Designing a minibinder against a PqqD family protein

The target is an HPr-rel-A system PqqD family protein from Betaproteobacteria.

Target sequence: MKWQVIPDQVVNCCSWDDEFVFYNKLSGDTHLLDSTATQILLELRQSPLNVLSLTEVLAPRLQAKMVTYEEFFFQIEHLLNELNTLGLIEFS

Starting binder sequence: SSSDKYTLIKNPDGSVDIRLPGFPKEMRTHLVGAPLTEKSLKAIIKFYKKLIKEYPDEELIEQ

Structure prediction before any mutation:
Amino acid sequence: MKWQVIPDQVVNCCSWDDEFVFYNKLSGDTHLLDSTATQILLELRQSPLNVLSLTEVLAPRLQAKMVTYEEFFFQIEHLLNELNTLGLIEFS
Amino acid sequence: SSSDKYTLIKNPDGSVDIRLPGFPKEMRTHLVGAPLTEKSLKAIIKFYKKLIKEYPDEELIEQ
Repeated sequence: MKWQVIPDQVVNCCSWDDEFVFYNKLSGDTHLLDSTATQILLELRQSPLNVLSLTEVLAPRLQAKMVTYEEFFFQIEHLLNELNTLGLIEFS
Repeated sequence: SSSDKYTLIKNPDGSVDIRLPGFPKEMRTHLVGAPLTEKSLKAIIKFYKKLIKEYPDEELIEQ
């Protein structure tokens, strides 16, 4: 099962440092994302990916030295579930 | 002075509602992996003021 961004609903509003704000045109809500959640969203915009592929792509960029690969995988999975609950991503 | 006051209301789901004096609607912000800091709050408020001035609620455009 792969995740993808729901098209035409998410607007990139602004960014600073390593955080991004995205606005959802349908809900009227804003979303403050850390760098990891932002990179997940940006990767899924390019192509649908499952959680394993996402973790493999993002680990070289974002996995902290004190975080094991397994811990990073669960971080990615948790963020995917949050983004899905917020209506920003869906299963492809 | 150019300082705008705001009120934060924490919702049970972890989102926050941001109310600005003189604005008709509050803005609901969801936090995904990031804490709400003074810096991020200022940026969100600046963005919200921009949206209200430049774009109608129903026709918001990215930039």

All structures and binding effects here are computed predictions, and none comes from experiment.

1. Problem: What does L60H do in a binder loop? Solution: It is predicted to be advantageous and becomes the working design. Leu60 rests against target Tyr23, whereas His60 has no steady partner. Binder Ile44 gains contact with target Val21, so the benefit may be indirect.

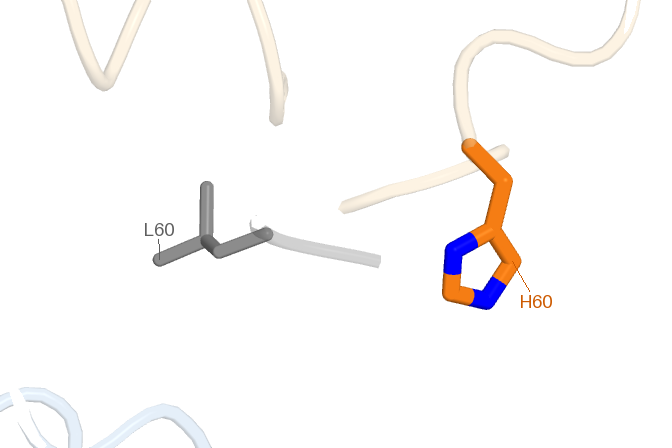
L60H, with no target residue close enough to draw; close-ups show old side chains in gray, new ones in orange and target residues in blue. Dashes in these pictures mark polar contacts in a single prediction; some don't hold up in repeat predictions, and the text doesn't count them.

2. Problem: How does L31F fare in the binder's third strand? Solution: It is expected to hurt. The aromatic ring touches target Leu32 just as leucine does, and the binder adds contacts with target Thr30 and Ala37, so the contacts leave the setback unexplained.

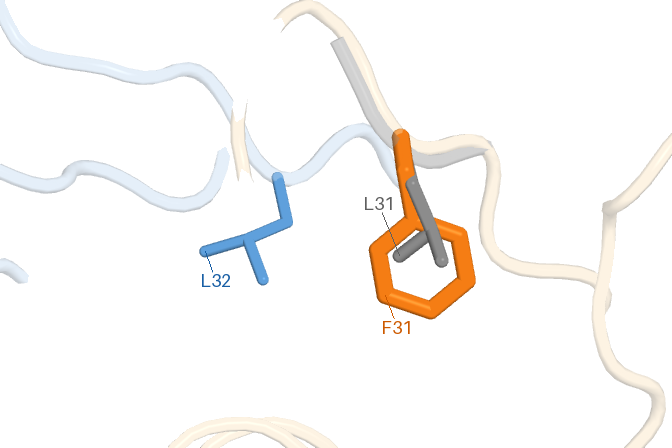
L31F beside target Leu32.

3. Problem: What follows from T29V in the same strand? Solution: This edit is predicted to be very damaging. Valine is about threonine's size but lacks its hydroxyl, so a hydrogen bond to target Thr30 becomes simple packing. Binder Arg28 also loses contact with target Asp29. The hydroxyl probably helps seat this strand.

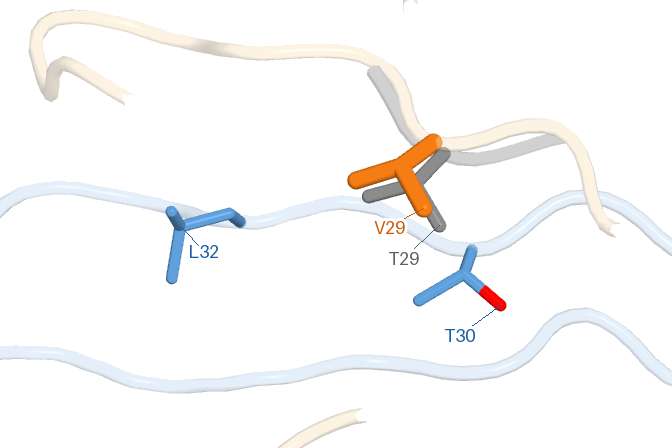
T29V with target Thr30 and Leu32.

4. Problem: What is the effect of R28K+A34L+K39R+F47M? Solution: The variant is expected to reduce affinity sharply. Binder Lys28 keeps the backbone bonding to target Thr30 but no longer touches target Asp29. Binder Arg39 retains the salt bridge to target Asp17 while losing Trp16, and Met47 exchanges target Tyr23 for Val21. Binder Leu34 widens its contacts to target Glu19 and Leu33. The lost packing may matter, but no single edit can be blamed.

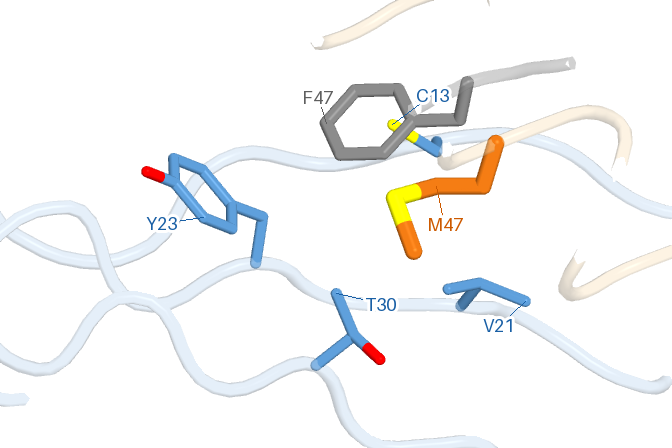
F47M among target Cys13, Val21, Tyr23 and Thr30.

5. Problem: How does P35H+L36F+I44V+F47Y affect the binder's loop and helix? Solution: It is predicted to be severely damaging, and no reliable bound arrangement emerges. In the working design, binder Pro35 and Leu36 only graze target Leu32, Ile44 meets target Val21, and Phe47 lies against target Cys13, Tyr23 and Thr30. Reshaping the loop and this largely nonpolar patch together may spoil the fit.

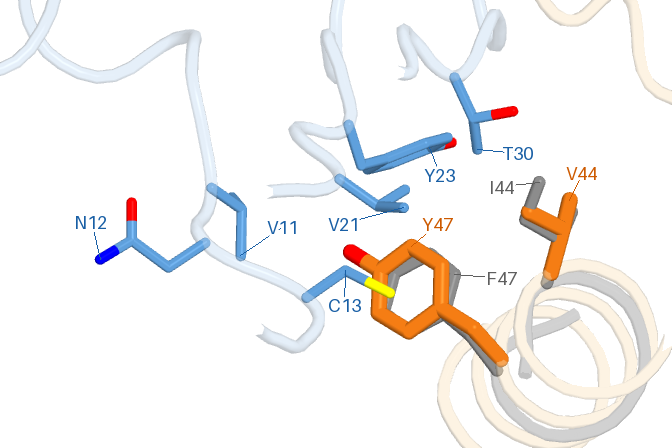
F47Y and I44V near target Cys13, Val21, Tyr23 and Thr30.

6. Problem: What comes of T29V+K39R+A43L+Y48R? Solution: The combination is expected to hurt. Binder positions 29 and 48 both lose hydrogen bonds to target Thr30, and Arg39 keeps its bridge to target Asp17 but leaves Trp16. The larger binder Leu43 reaches target Cys14, Ser15 and Val21 as well as Trp16, apparently without making up for the losses.

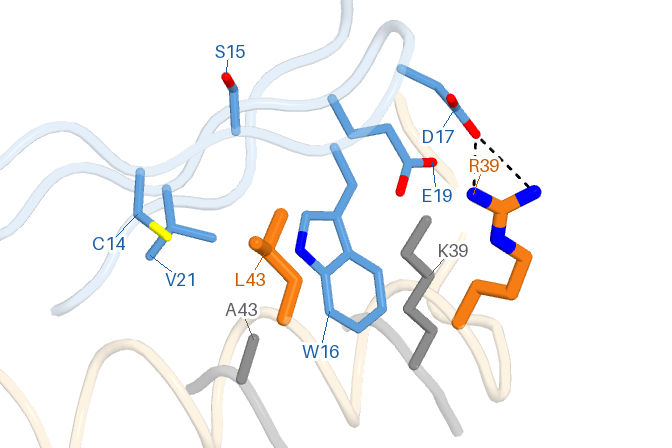
A43L and K39R near target Cys14, Trp16, Asp17 and Val21.

7. Problem: What happens with E58D, which shortens an acidic loop residue? Solution: It is predicted to be tolerated, with little net change, and is not kept. Binder Glu58 has no steady partner, while Asp58 hydrogen-bonds to target Tyr23 and forms a salt bridge with target Lys25. The binder's helix gains some contacts but loses others, including those of Lys39 and Ser40 with target Trp16, which may cancel the gain.

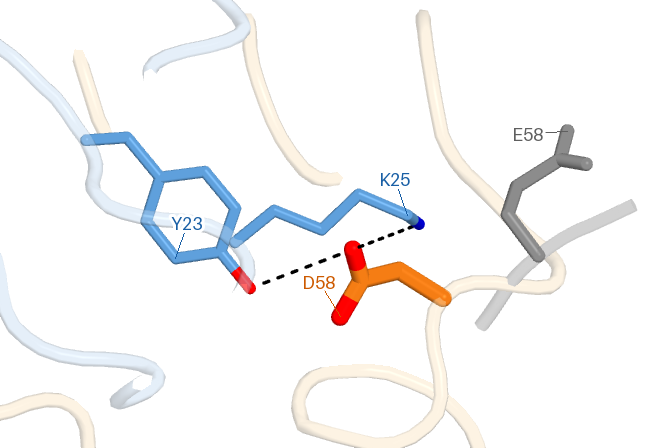
E58D with target Tyr23 and Lys25.

8. Problem: How does the pair T29V+Y48R perform? Solution: It is expected to reduce affinity. Binder Val29 again cannot hydrogen-bond to target Thr30, although Arg48 takes over the tyrosine's bond to that residue and touches target Tyr23. The setback is milder than with T29V alone, suggesting that arginine partly compensates.

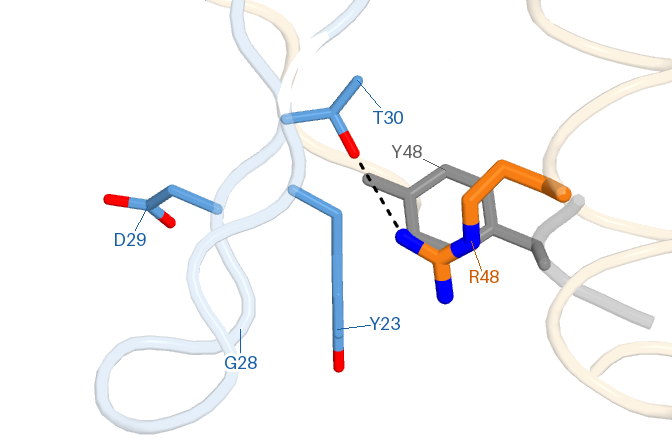
Y48R near target Tyr23, Asp29 and Thr30.

9. Problem: What does T29V+L31F+A43L+Y48R do? Solution: The set is predicted to be damaging. Binder Phe31 stays on target Leu32 and Leu43 spreads across target Ser15, Trp16 and Val21, but positions 29 and 48 lose their hydrogen bonds to target Thr30. Two of these edits are unfavorable individually, so the result says little about Leu43.

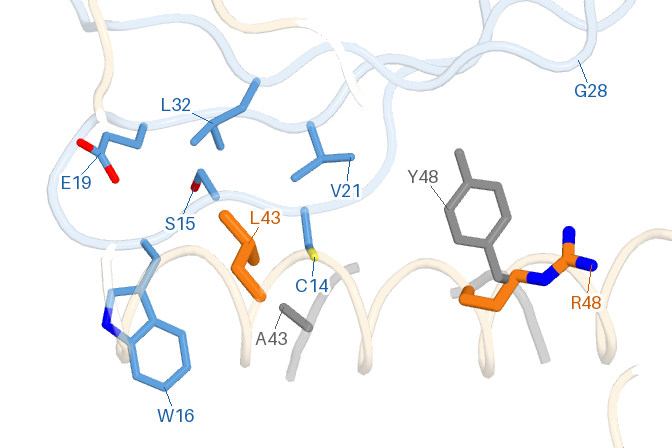
A43L and Y48R near target Ser15, Trp16, Val21 and Gly28.

10. Problem: What is the effect of V32E in the binder's third strand? Solution: It is expected to hurt greatly. The backbone hydrogen bonds to target Leu32 and Asp34 survive, but a charged side chain now lies against target Leu33 and Leu86, and binder His30 loses contact with the latter. Shielding a carboxylate from water among leucines is probably costly.

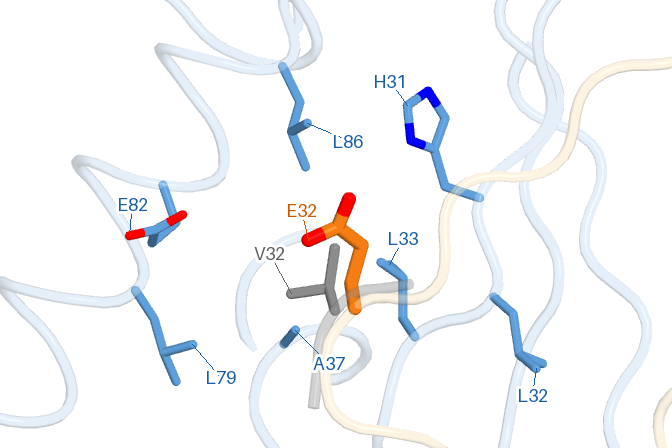
V32E near target Leu32, Leu33, Glu82 and Leu86.

11. Problem: How does H30N+V32Q+A43G+I44F fare? Solution: The variant is predicted to be highly damaging, with no dependable placement on the target. It replaces binder His30, which hydrogen-bonds to target Asp29 and touches His31 and Leu86, and makes position 32 polar next to target Leu33. Glycine may also loosen the helix near target Trp16, and phenylalanine may crowd target Val21. These possibilities cannot be separated.

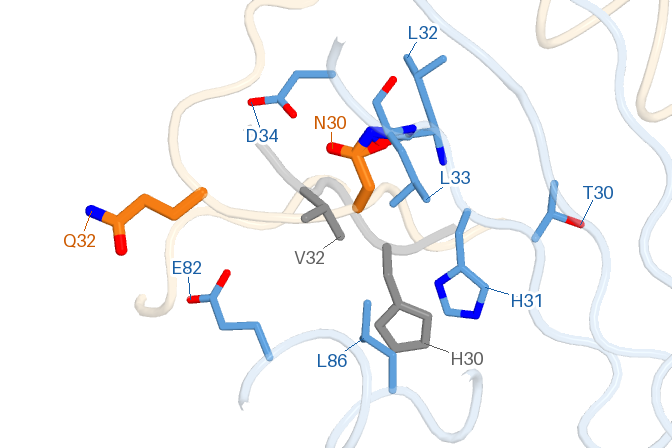
H30N and V32Q near target His31, Leu33 and Leu86.

12. Problem: What results from enlarging two nonpolar residues with A34I+L51F? Solution: Affinity is expected to fall. Binder Ile34 adds contacts with target Glu19 and Leu33, and Phe51 stays on target Tyr23. Meanwhile, binder Thr29 loses its hydrogen bond and Ser40 leaves target Trp16 and Leu32, so the added bulk may shift the binder.

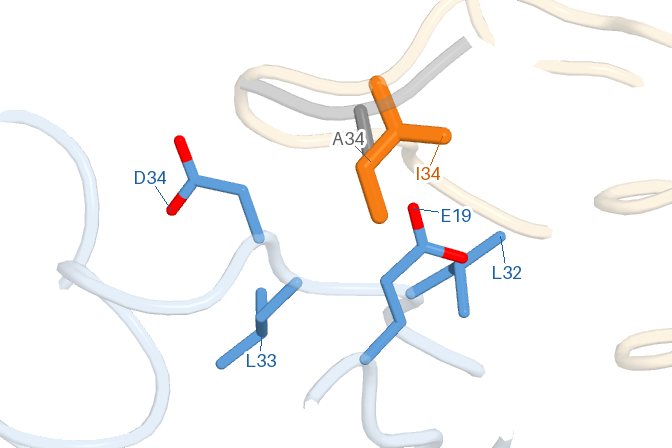
A34I among target Glu19, Leu32, Leu33 and Asp34.

13. Problem: What does H30R+A34S+Y48L+L51I do? Solution: It is predicted to be very damaging, and no credible complex forms in the model. The edits replace binder His30 and Tyr48, which hydrogen-bond to target Asp29 and Thr30 respectively, and alter the packing on target Leu32 and Tyr23. Losing the histidine is a plausible cause, shared with variant 11, but is never tested alone.

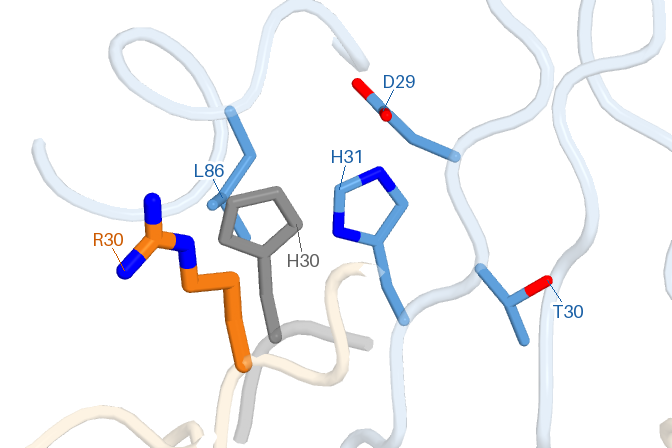
H30R with target Asp29, Thr30, His31 and Leu86.

14. Problem: How does T29V+F47H compare with the working design? Solution: It is expected to hurt. Binder Val29 gives up the hydrogen bond to target Thr30, and the smaller, more polar His47 keeps only target Cys13, losing Tyr23 and Thr30. Since T29V alone fares worse still, the histidine cannot be called harmful from this result.

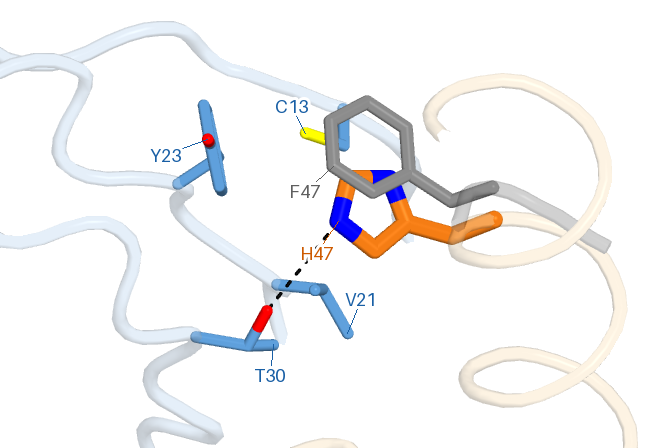
F47H among target Cys13, Val21, Tyr23 and Thr30.

15. Problem: What follows from R28Q+Y48N? Solution: A large loss of affinity is predicted, and the binder's position becomes uncertain. In the working design, binder Arg28 lies against target Asp29, and Tyr48 packs and hydrogen-bonds with target Thr30. Shorter, neutral amides may support this stretch poorly, though either edit could be responsible.

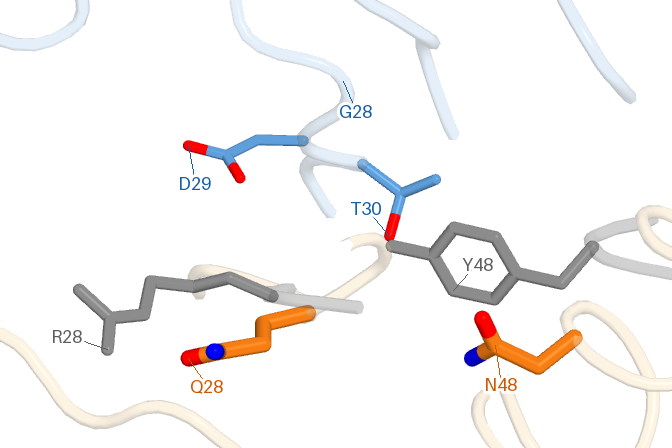
R28Q and Y48N near target Gly28, Asp29 and Thr30.

16. Problem: What is the effect of I44L+Y48R+L51A+E58D? Solution: The set is expected to enhance affinity, and all four edits enter the working design. Binder Leu44 keeps target Val21, while Arg48 and Ala51 have no steady partners. Target Tyr23 now meets binder Ile61 and hydrogen-bonds to Asp58, and binder His60 reaches target Gly28. Trimming position 51 may let the binder's tail settle closer, outweighing lost contacts with target Trp16 and even binder Thr29's hydrogen bond. The credit belongs to the group.

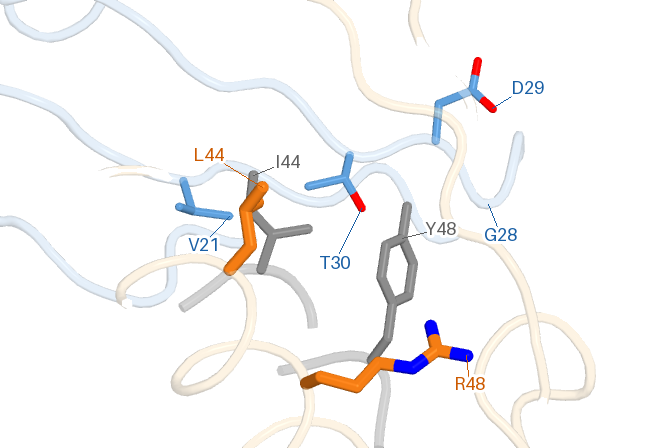
I44L and Y48R near target Val21, Gly28 and Thr30.

17. Problem: What does G33N+A34R do in the loop after the third strand? Solution: It is predicted to be advantageous, and the pair joins the working design. Binder Gly33 only brushes target Asp34, whereas Asn33 hydrogen-bonds to it. Binder Arg34 keeps alanine's contacts with target Leu32, Leu33 and Asp34 and adds a salt bridge to target Glu19. Binder Thr29 also regains its hydrogen bond. Hydrogen-bond donors and positive charge probably suit this acidic edge, though neither edit is tested separately.

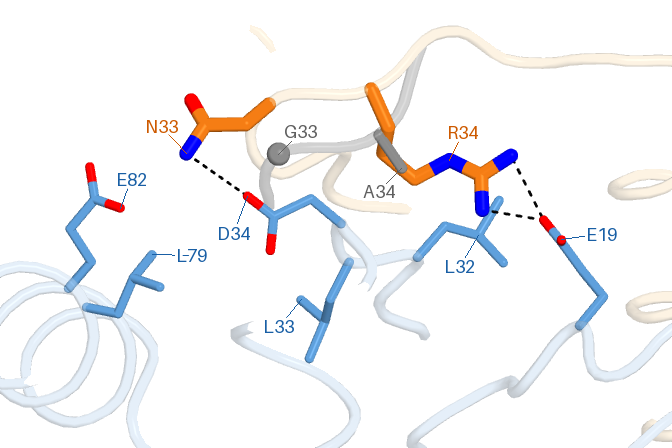
A34R and G33N with target Glu19, Leu32, Leu33 and Asp34.

18. Problem: What happens with E62N near the binder's end? Solution: It is predicted to be tolerated, changing little, and is not kept. Neither side chain makes steady contact with the target, which likely explains why removing the charge hardly matters.

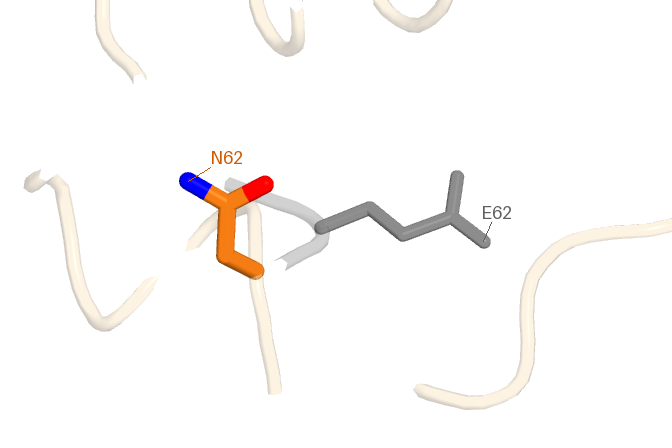
E62N, with no target residue close enough to draw.

The best design overall is variant 17, carrying G33N+A34R+I44L+Y48R+L51A+E58D+L60H. It has a confidently modelled interface and is predicted to bind far better than the starting binder.

Final binder sequence: SSSDKYTLIKNPDGSVDIRLPGFPKEMRTHLVNRPLTEKSLKALIKFRKKAIKEYPDDEHIEQ

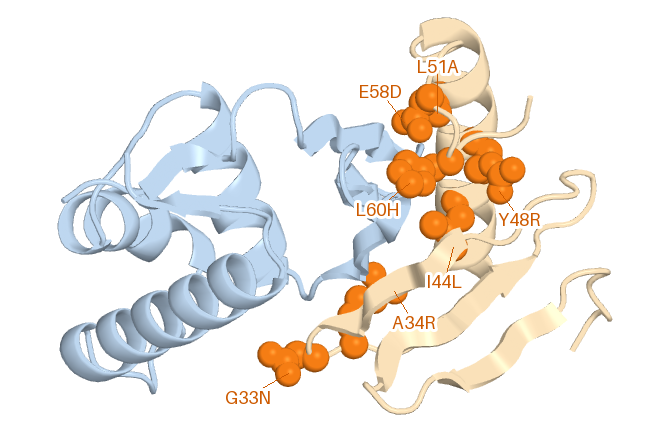
The final complex, with the target pale blue, the binder pale orange and side chains that differ from the start as orange spheres.

The predictions favor a binder strand, residues 28 to 32, that pairs through its backbone with target residues 30 to 34. Along it, they favor Arg28 beside target Asp29, a hydroxyl at 29 for target Thr30, His30 between target Asp29 and Leu86, leucine at 31 and a small nonpolar residue at 32 against target Leu33. Just beyond, a polar amide at 33 and a positive side chain at 34 complement target Asp34 and Glu19.

On the binder's helix, the favored design sets nonpolar Leu44 and Phe47 against the target patch of Cys13, Val21, Tyr23 and Thr30, with a small residue at 51. In the tail, Asp58 and Ile61 meet target Tyr23, and His60 hydrogen-bonds to the backbone of target Leu26. Many of these preferences rest on combined edits. The clearest things to avoid are valine at binder position 29, phenylalanine at 31 and an acid at 32, and extra contacts alone do not ensure better predicted binding.